The target is a site-specific integrase from the Terrabacteria group, possibly a single domain of it.

Target sequence: MLLREFWNDRFWPYCTRNLRESTRVGYESAWRLHVMPCFGGMGMDAISVELVDKWLANFDTAGAARKAWAVLRAILRRAIRWNLLDVDITRRDIQLPAKPHYEPQILTIRQQRALLQGFYGHPLEAWLICAVSCGLRTEEGYGLEWSDIDLRSGVLHVERGLQWVSGHEVTVPPKTELSRRTLPLPRFAVKRLRELRPREGGRLIGTLTPPQAARQYK

Starting minibinder: MSEEEKYYVNLAGKRILVDDVTEEDLVAVAKEYKVPVDENGNPLYYELQLPLEIIKSFLKFLNKRYKGREDADKIIVKYLLIARYGEEIDN

Structure prediction before any mutation:
Amino acid sequence: MLLREFWNDRFWPYCTRNLRESTRVGYESAWRLHVMPCFGGMGMDAISVELVDKWLANFDTAGAARKAWAVLRAILRRAIRWNLLDVDITRRDIQLPAKPHYEPQILTIRQQRALLQGFYGHPLEAWLICAVSCGLRTEEGYGLEWSDIDLRSGVLHVERGLQWVSGHEVTVPPKTELSRRTLPLPRFAVKRLRELRPREGGRLIGTLTPPQAARQYK
Amino acid sequence: MSEEEKYYVNLAGKRILVDDVTEEDLVAVAKEYKVPVDENGNPLYYELQLPLEIIKSFLKFLNKRYKGREDADKIIVKYLLIARYGEEIDN
């Protein structure tokens, strides 16, 4: 049985009867974008650990790879449960890409300088200086306050992250994936931040309302 | 009076008031420059994603800064691609 035949005739009808809409949307998206193009024309028993490893290695992010594998795994496990597939690769070691630091694609030094030059004098310049100079995650940058920056020592303290969920601010817990750390600031950053530092302090993102949890709803 | 100054940008062959720029307009620029994006127009590998409101603020800022230059449109698109997509074009 081809994987696309199982999806069309059995798996998707099951999903529409038994799963919440949010889950179905995620499954359909991963199927259409990632699973179907690669495996849809294959017999389910021909899908090997080797092919899945190669497939997952071609994803641009670990998160996308993990999401795509979760959907393929769900399809194959359902086929096994229904006795339509005997080979169970879902219990084998699958080479998942590393979590977020798998993404080596950060701005180059040249790109960082170009971007900072474009923002020179912009209200968010200080925020951008810190985010790109210290390699901050998006939520860490949003949580950054002037009190976290010691311009005398030339260091930045990562103390928290902020996310917005359904219009409500959520502080990212420091003891999960986000670790507290102290990072050196380049000399140019210290010099410019001294010029930009406001008297009252506050968040570097300022009064700009951060985007409504865009990363949470993508 | 500077309050009546309107900020326009040329994105993907379309002259747009910056306040009216949409996510779809940004995707059109990405397609024009063959920037690697997913089917939803999101960057494939750029972690620092500037949201639309920050991008619009930046476009207004660039428009004012480079007003009157013959190459203003090219400069603005160059900065947009770096800021939104982490991509740099050679021209």

Every structure and outcome here comes from computational prediction, with nothing measured in an assay.

The first variant changes the binder's E to D at position 87 and is predicted to be neutral. E87, in a loop, only grazes the target's Q111, and the shorter D keeps no steady contact. The pose shifts, but there is apparently little to lose here. The starting design remains the incumbent.

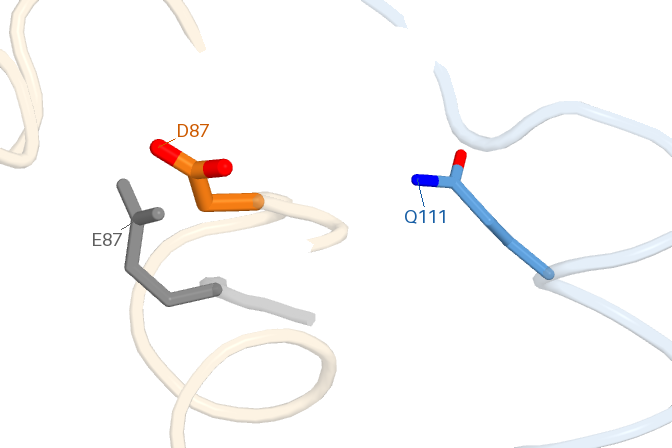
E to D at binder position 87 beside target Q111, with the old side chain gray, the new one orange and the target blue. Dashes in these pictures mark polar contacts in a single prediction; the description keeps to bonds found in a majority of the models.

Pairing I to M at position 82 with E to K at position 88 makes no real difference in silico. M82, in helix 3, rests on the target's L115 as I82 does. K88 still lies against target Q111 but gives up the salt bridge to R110. The pose moves, and binder G86 loses its backbone hydrogen bond to Q111, so neither polar link looks essential.

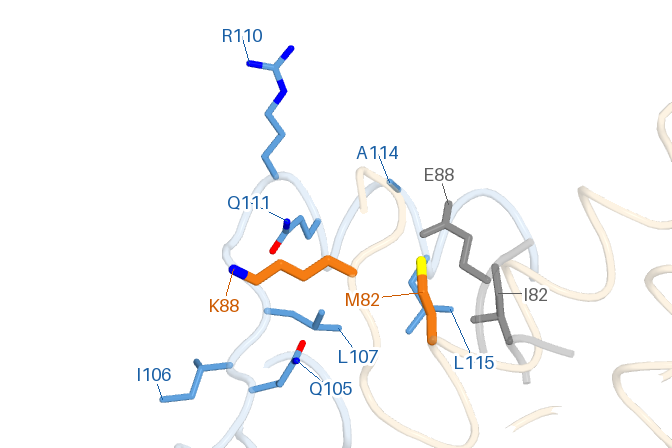
I to M at position 82 and E to K at position 88, near target R110, Q111 and L115.

R to A at position 65, together with G to L at position 86, is predicted to be strongly deleterious. No reliable complex emerges. In the incumbent, R65 reaches from helix 2 to the target backbone at Q117 and G118, which alanine cannot do. Leucine may also strain the loop at G86. Either mutation could be responsible.

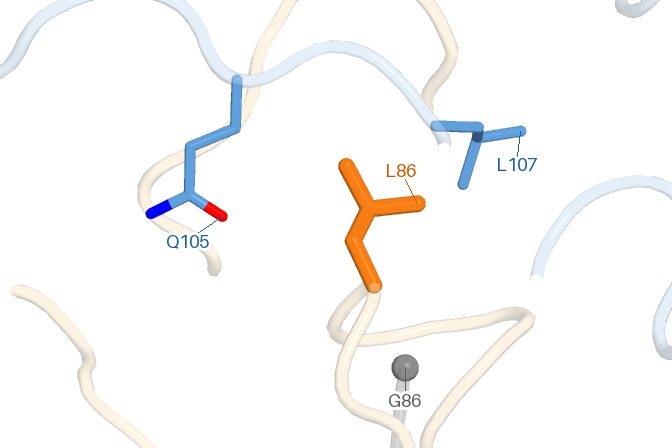
G to L at position 86, with target Q105 and L107.

With P to V at position 51 and E to D at position 88, the design performs on a par with the incumbent in silico. Loop position 51 trades contact with the target's P211 for packing and a backbone hydrogen bond with Y142. D88 preserves both the R110 salt bridge and the Q111 contact.

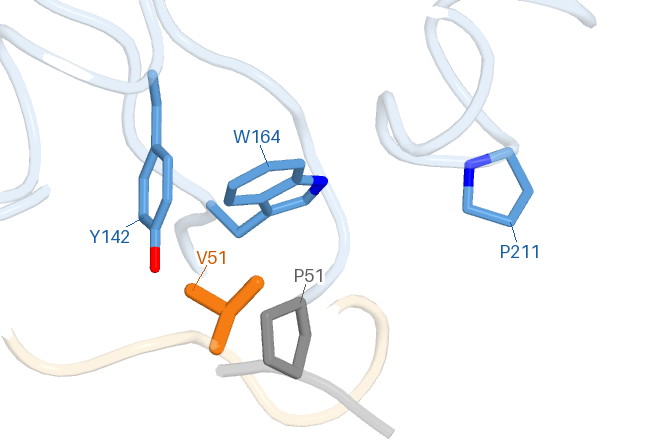
P to V at position 51, with target Y142, W164 and P211.

The variant carrying F to E at position 58 and E to Y at position 88 underperforms badly in silico, and its placement on the target becomes uncertain. F58 in helix 2 normally covers the target's L115, G118 and F119, an unwelcoming patch for a charged carboxylate. Since position 88 has already tolerated a charge reversal, the lost phenylalanine is the likelier cause.

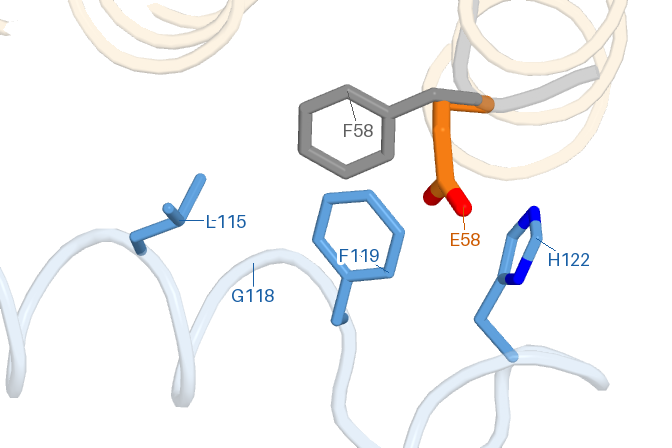
F to E at position 58, laid onto the earlier pose beside target L115, G118 and F119.

L to F at position 44 is predicted to be beneficial and becomes the incumbent. Neither side chain at this loop position holds a steady target contact, and the neighbouring Y45 loses its packing against target Q105. The contacts do not explain the gain.

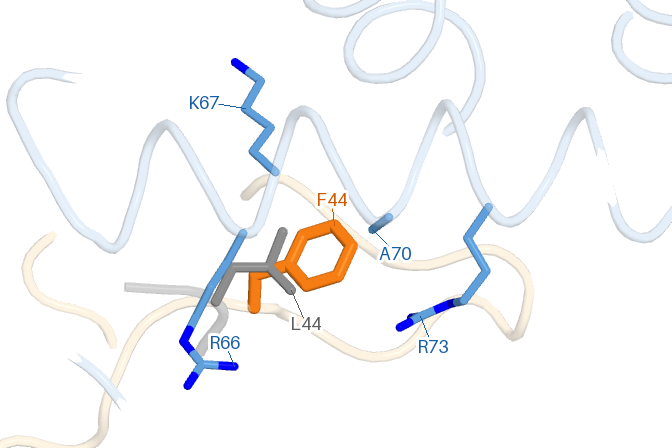
L to F at position 44, with the old binder laid onto the new pose near target R66, K67, A70 and R73.

Next come Q to P at position 49 and F to H at position 61, a combination predicted to be neutral. Both Q49 and P49 merely skim the target around T138. H61, in helix 2, keeps the phenylalanine's contact with target G121 and H122 and adds hydrogen bonds to the backbone of G118 and Y120. Binder P51 and I54 also pick up target A213 and F119, respectively. These extra contacts bring no net gain, and neither mutation is kept.

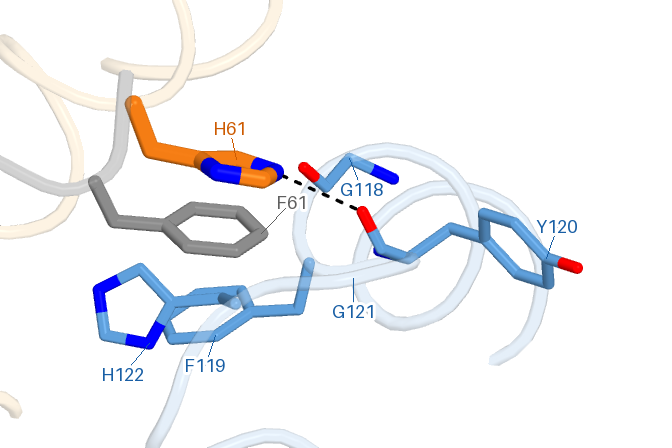
F to H at position 61, beside the target stretch from G118 to H122.

F to Y at position 44 leaves the prediction essentially unchanged. The tyrosine settles against the target's Y102, where phenylalanine has no lasting contact, but this brings no advantage and F44 stays.

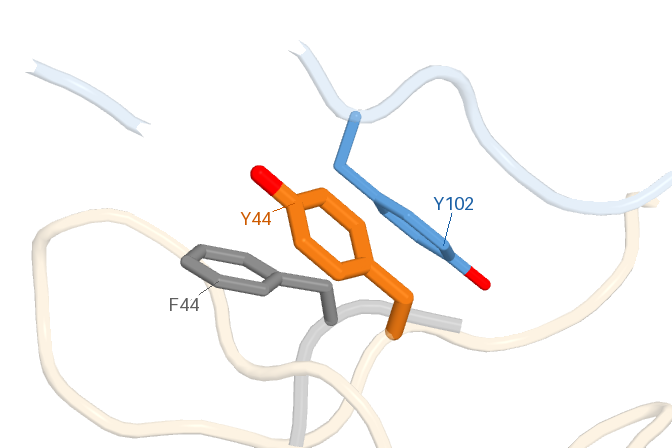
F to Y at position 44 near target Y102, with the old binder laid onto the new pose.

A variant with L to F at position 62 and R to Q at position 65 falls far behind the incumbent in silico. It has no dependable binding mode. L62 in helix 2 sits just within reach of target G118, so a ring may crowd that spot. Glutamine is shorter than arginine and uncharged, and may miss the target backbone at Q117, G118 and Y120. Both variants that replace R65 do poorly, though each carries a second mutation.

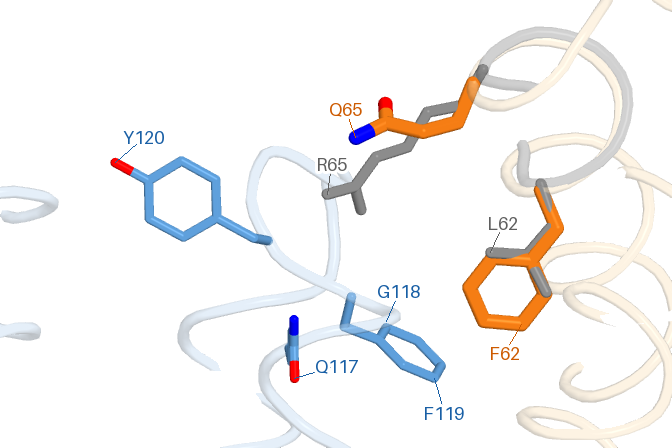
L to F at position 62 and R to Q at position 65, laid onto the earlier pose beside target Q117 to Y120.

F to Y at position 58 plus L to Y at position 62 is predicted to be severely deleterious. The binder finds no convincing position. Y58 would bring a hydroxyl into the greasy patch around target L115 and F119, while Y62 would put a large ring next to G118. Burying a polar group and overfilling the space are both plausible explanations.

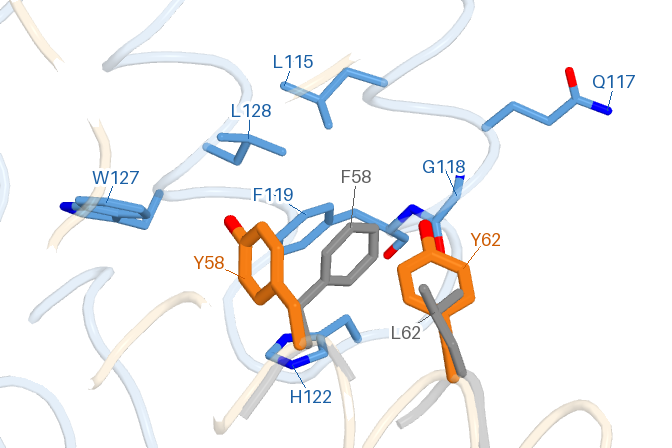
F to Y at position 58 and L to Y at position 62, laid onto the earlier pose near target L115, G118 and F119.

Changing D to E at position 38 and F to R at position 61 gives a design that underperforms by a wide margin in silico. Its docking is unresolved. D38 is a loop residue with no stable target contact, which points suspicion at position 61. A long, charged arginine is probably a poor substitute for a flat ring lying over target G121 and H122.

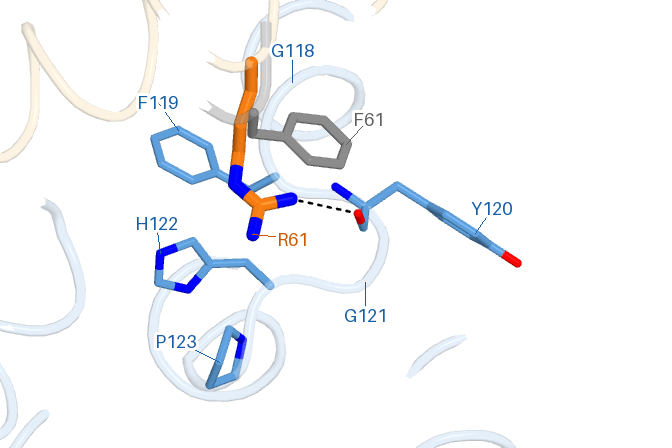
F to R at position 61, with target G118 to P123.

E to F at position 53, combined with F to H at position 61, outperforms the incumbent in silico, and both mutations are carried forward. Position 53 in helix 2 gives up a salt bridge to target R215 and instead lays a ring across L208, T209, P210 and P211, a largely nonpolar stretch well suited to an aromatic. H61 again combines packing on target G121 and H122 with hydrogen bonds to the G118 and Y120 backbone.

The pose shifts too, and the binder's Y45 and E47 form backbone hydrogen bonds with target Y102 and Q105, respectively. Because H61 gives no gain in its earlier pairing, F53 is the more likely driver, but it is never tested alone.

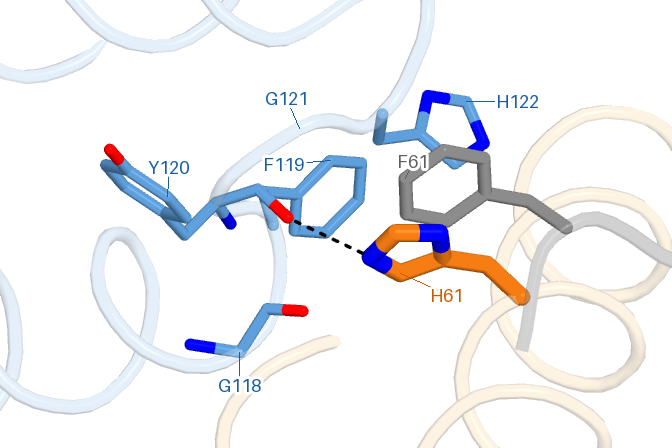
F to H at position 61, with target G118, Y120, G121 and H122.

Q to L at position 49 with F to A at position 58 is predicted to be highly deleterious. Position 49 has no consistent target contact either way. A58 still reaches the target's F119 but no longer covers G118. The binder shifts, bringing its Y79 onto target L115 and F119 and its E47 to T138, while the new bonds to Y102 and Q105 and the H61 bond to G118 disappear. The large ring at 58 seems to help hold the whole arrangement in place.

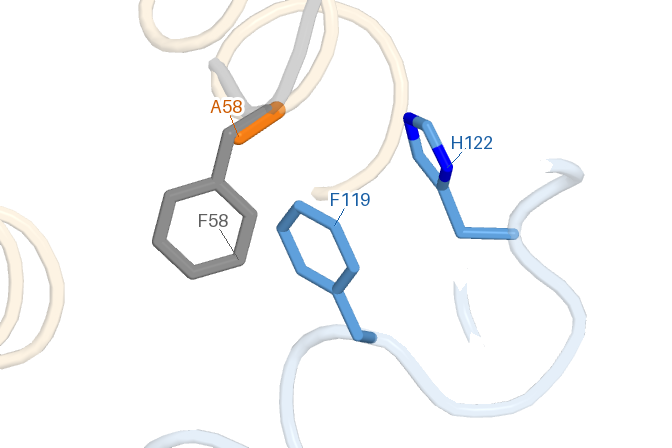
F to A at position 58 near target F119 and H122, with the old binder laid onto the new pose.

F to L at position 44 and L to I at position 62 together match the incumbent in silico. In this background either residue at 44 leans on target Y102, and either residue at 62 on G118. Binder R65 and E87 gain contacts, while Y45 loses its bond to Y102. Position 62 accepts a side chain of similar size, which fits the idea that rings crowd it. The incumbent keeps F44 and L62.

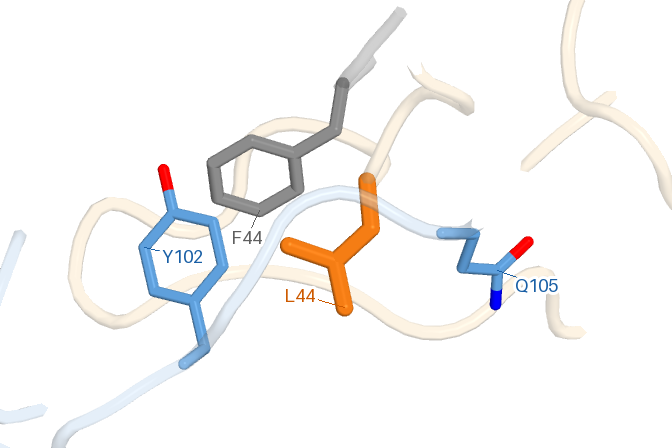
F to L at position 44, with target Y102 and Q105.

For L to D at position 50 with E to D at position 87, the predicted effect is sharply deleterious. No trustworthy interface forms. L50 normally nestles against the target's F119 and W127, where an aspartate would have to shed water with little in return. The mutation at 87 is neutral by itself in the starting design, so position 50 probably accounts for the damage.

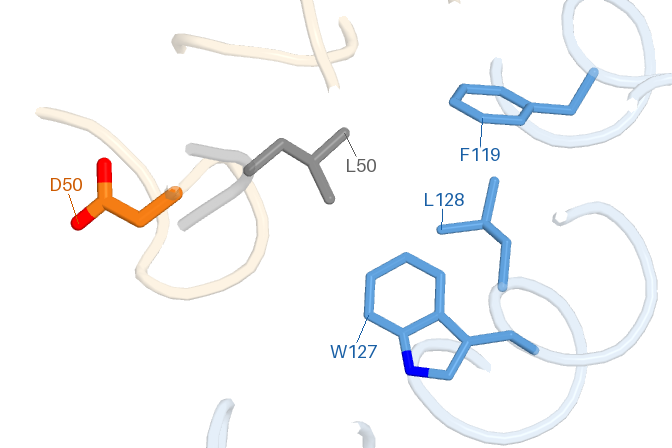
L to D at position 50, laid onto the earlier pose beside target F119, W127 and L128.

Y to D at position 45 and Y to T at position 46 are jointly predicted to be beneficial, making this variant the incumbent. D45 retains the main-chain hydrogen bond with target Q105 but drops the one to Y102. T46 stays on L107 and releases Q105. Binder E47 and L48 now also pack against L107, and E47 hydrogen-bonds to its backbone, although L50 loses touch with F119. Removing two bulky rings may let the loop lie closer along the target, but the two contributions cannot be separated.

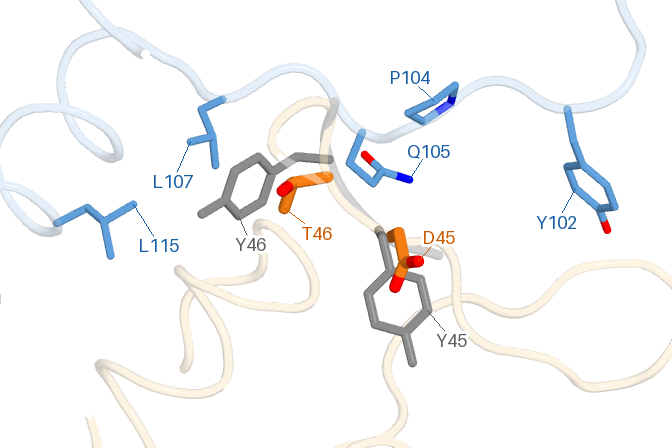
Y to D at position 45 and Y to T at position 46, with target Y102, Q105 and L107.

Combining E to M at position 39 with F to A at position 58 leads to a large drop in silico. M39 loses the loop's contact with target Y102. A58 keeps only F119, leaving L115 and G118 uncovered. Binder E47 swaps its packing on target L107 for P104, and H61 again loses its bond to G118. The repeated pattern implicates the missing phenylalanine.

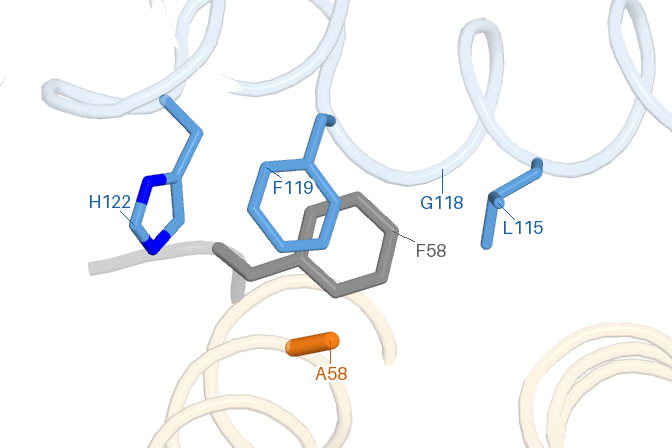
F to A at position 58, with target L115, G118, F119 and H122.

P to K at position 51 alongside I to R at position 82 is predicted to be markedly deleterious, leaving the complex poorly defined. In the incumbent, P51 only brushes target Y142 and I82 rests on Q111. Both positions have tolerated nonpolar replacements, so long, positively charged side chains may be the problem, with R82 also near the target's R110. Which mutation matters more is unclear.

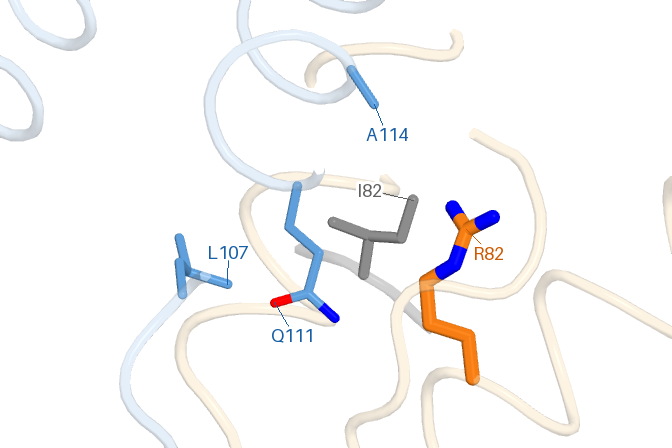
I to R at position 82, laid onto the earlier pose near target L107, Q111 and A114.

The best design overall carries F44, D45, T46, F53 and H61. It far outperforms the starting design in silico, and its interface is predicted with confidence.

Final sequence: MSEEEKYYVNLAGKRILVDDVTEEDLVAVAKEYKVPVDENGNPFDTELQLPLFIIKSFLKHLNKRYKGREDADKIIVKYLLIARYGEEIDN

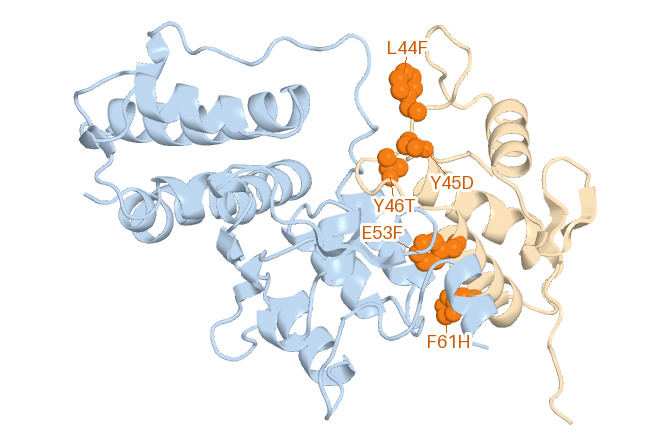
The final complex, with the target pale blue, the binder pale orange and the side chains that differ from the start as orange spheres.

For this target, the predictions favor a nonpolar core built around binder helix 2. They call for phenylalanine at 58 over target L115, G118 and F119, leucine at 50 against W127, and an aromatic at 53 across L208 to P211, with I54 alongside on L124 and Y142. Next to that core, they favor a compact ring at 61 over target G121 and H122, leucine or isoleucine at 62, and arginine at 65 reaching the backbone of Q117 and G118. In the binder's loop, smaller residues at 45 and 46 accompany a closer fit along target Q105 to L107, supported by backbone hydrogen bonds. F44 helps in silico in the original background, though leucine and tyrosine also serve in later variants. Positions 87 and 88 are comparatively forgiving, and the salt bridge to target R110 appears dispensable.

The predictions argue against replacing F58, putting charge at 50, using arginine at 61, placing rings at 62 or shortening R65. Long cationic residues at 51 and 82 and leucine at 86 are also suspect. All these warnings come from paired mutations, and the one about F58 has the most consistent support.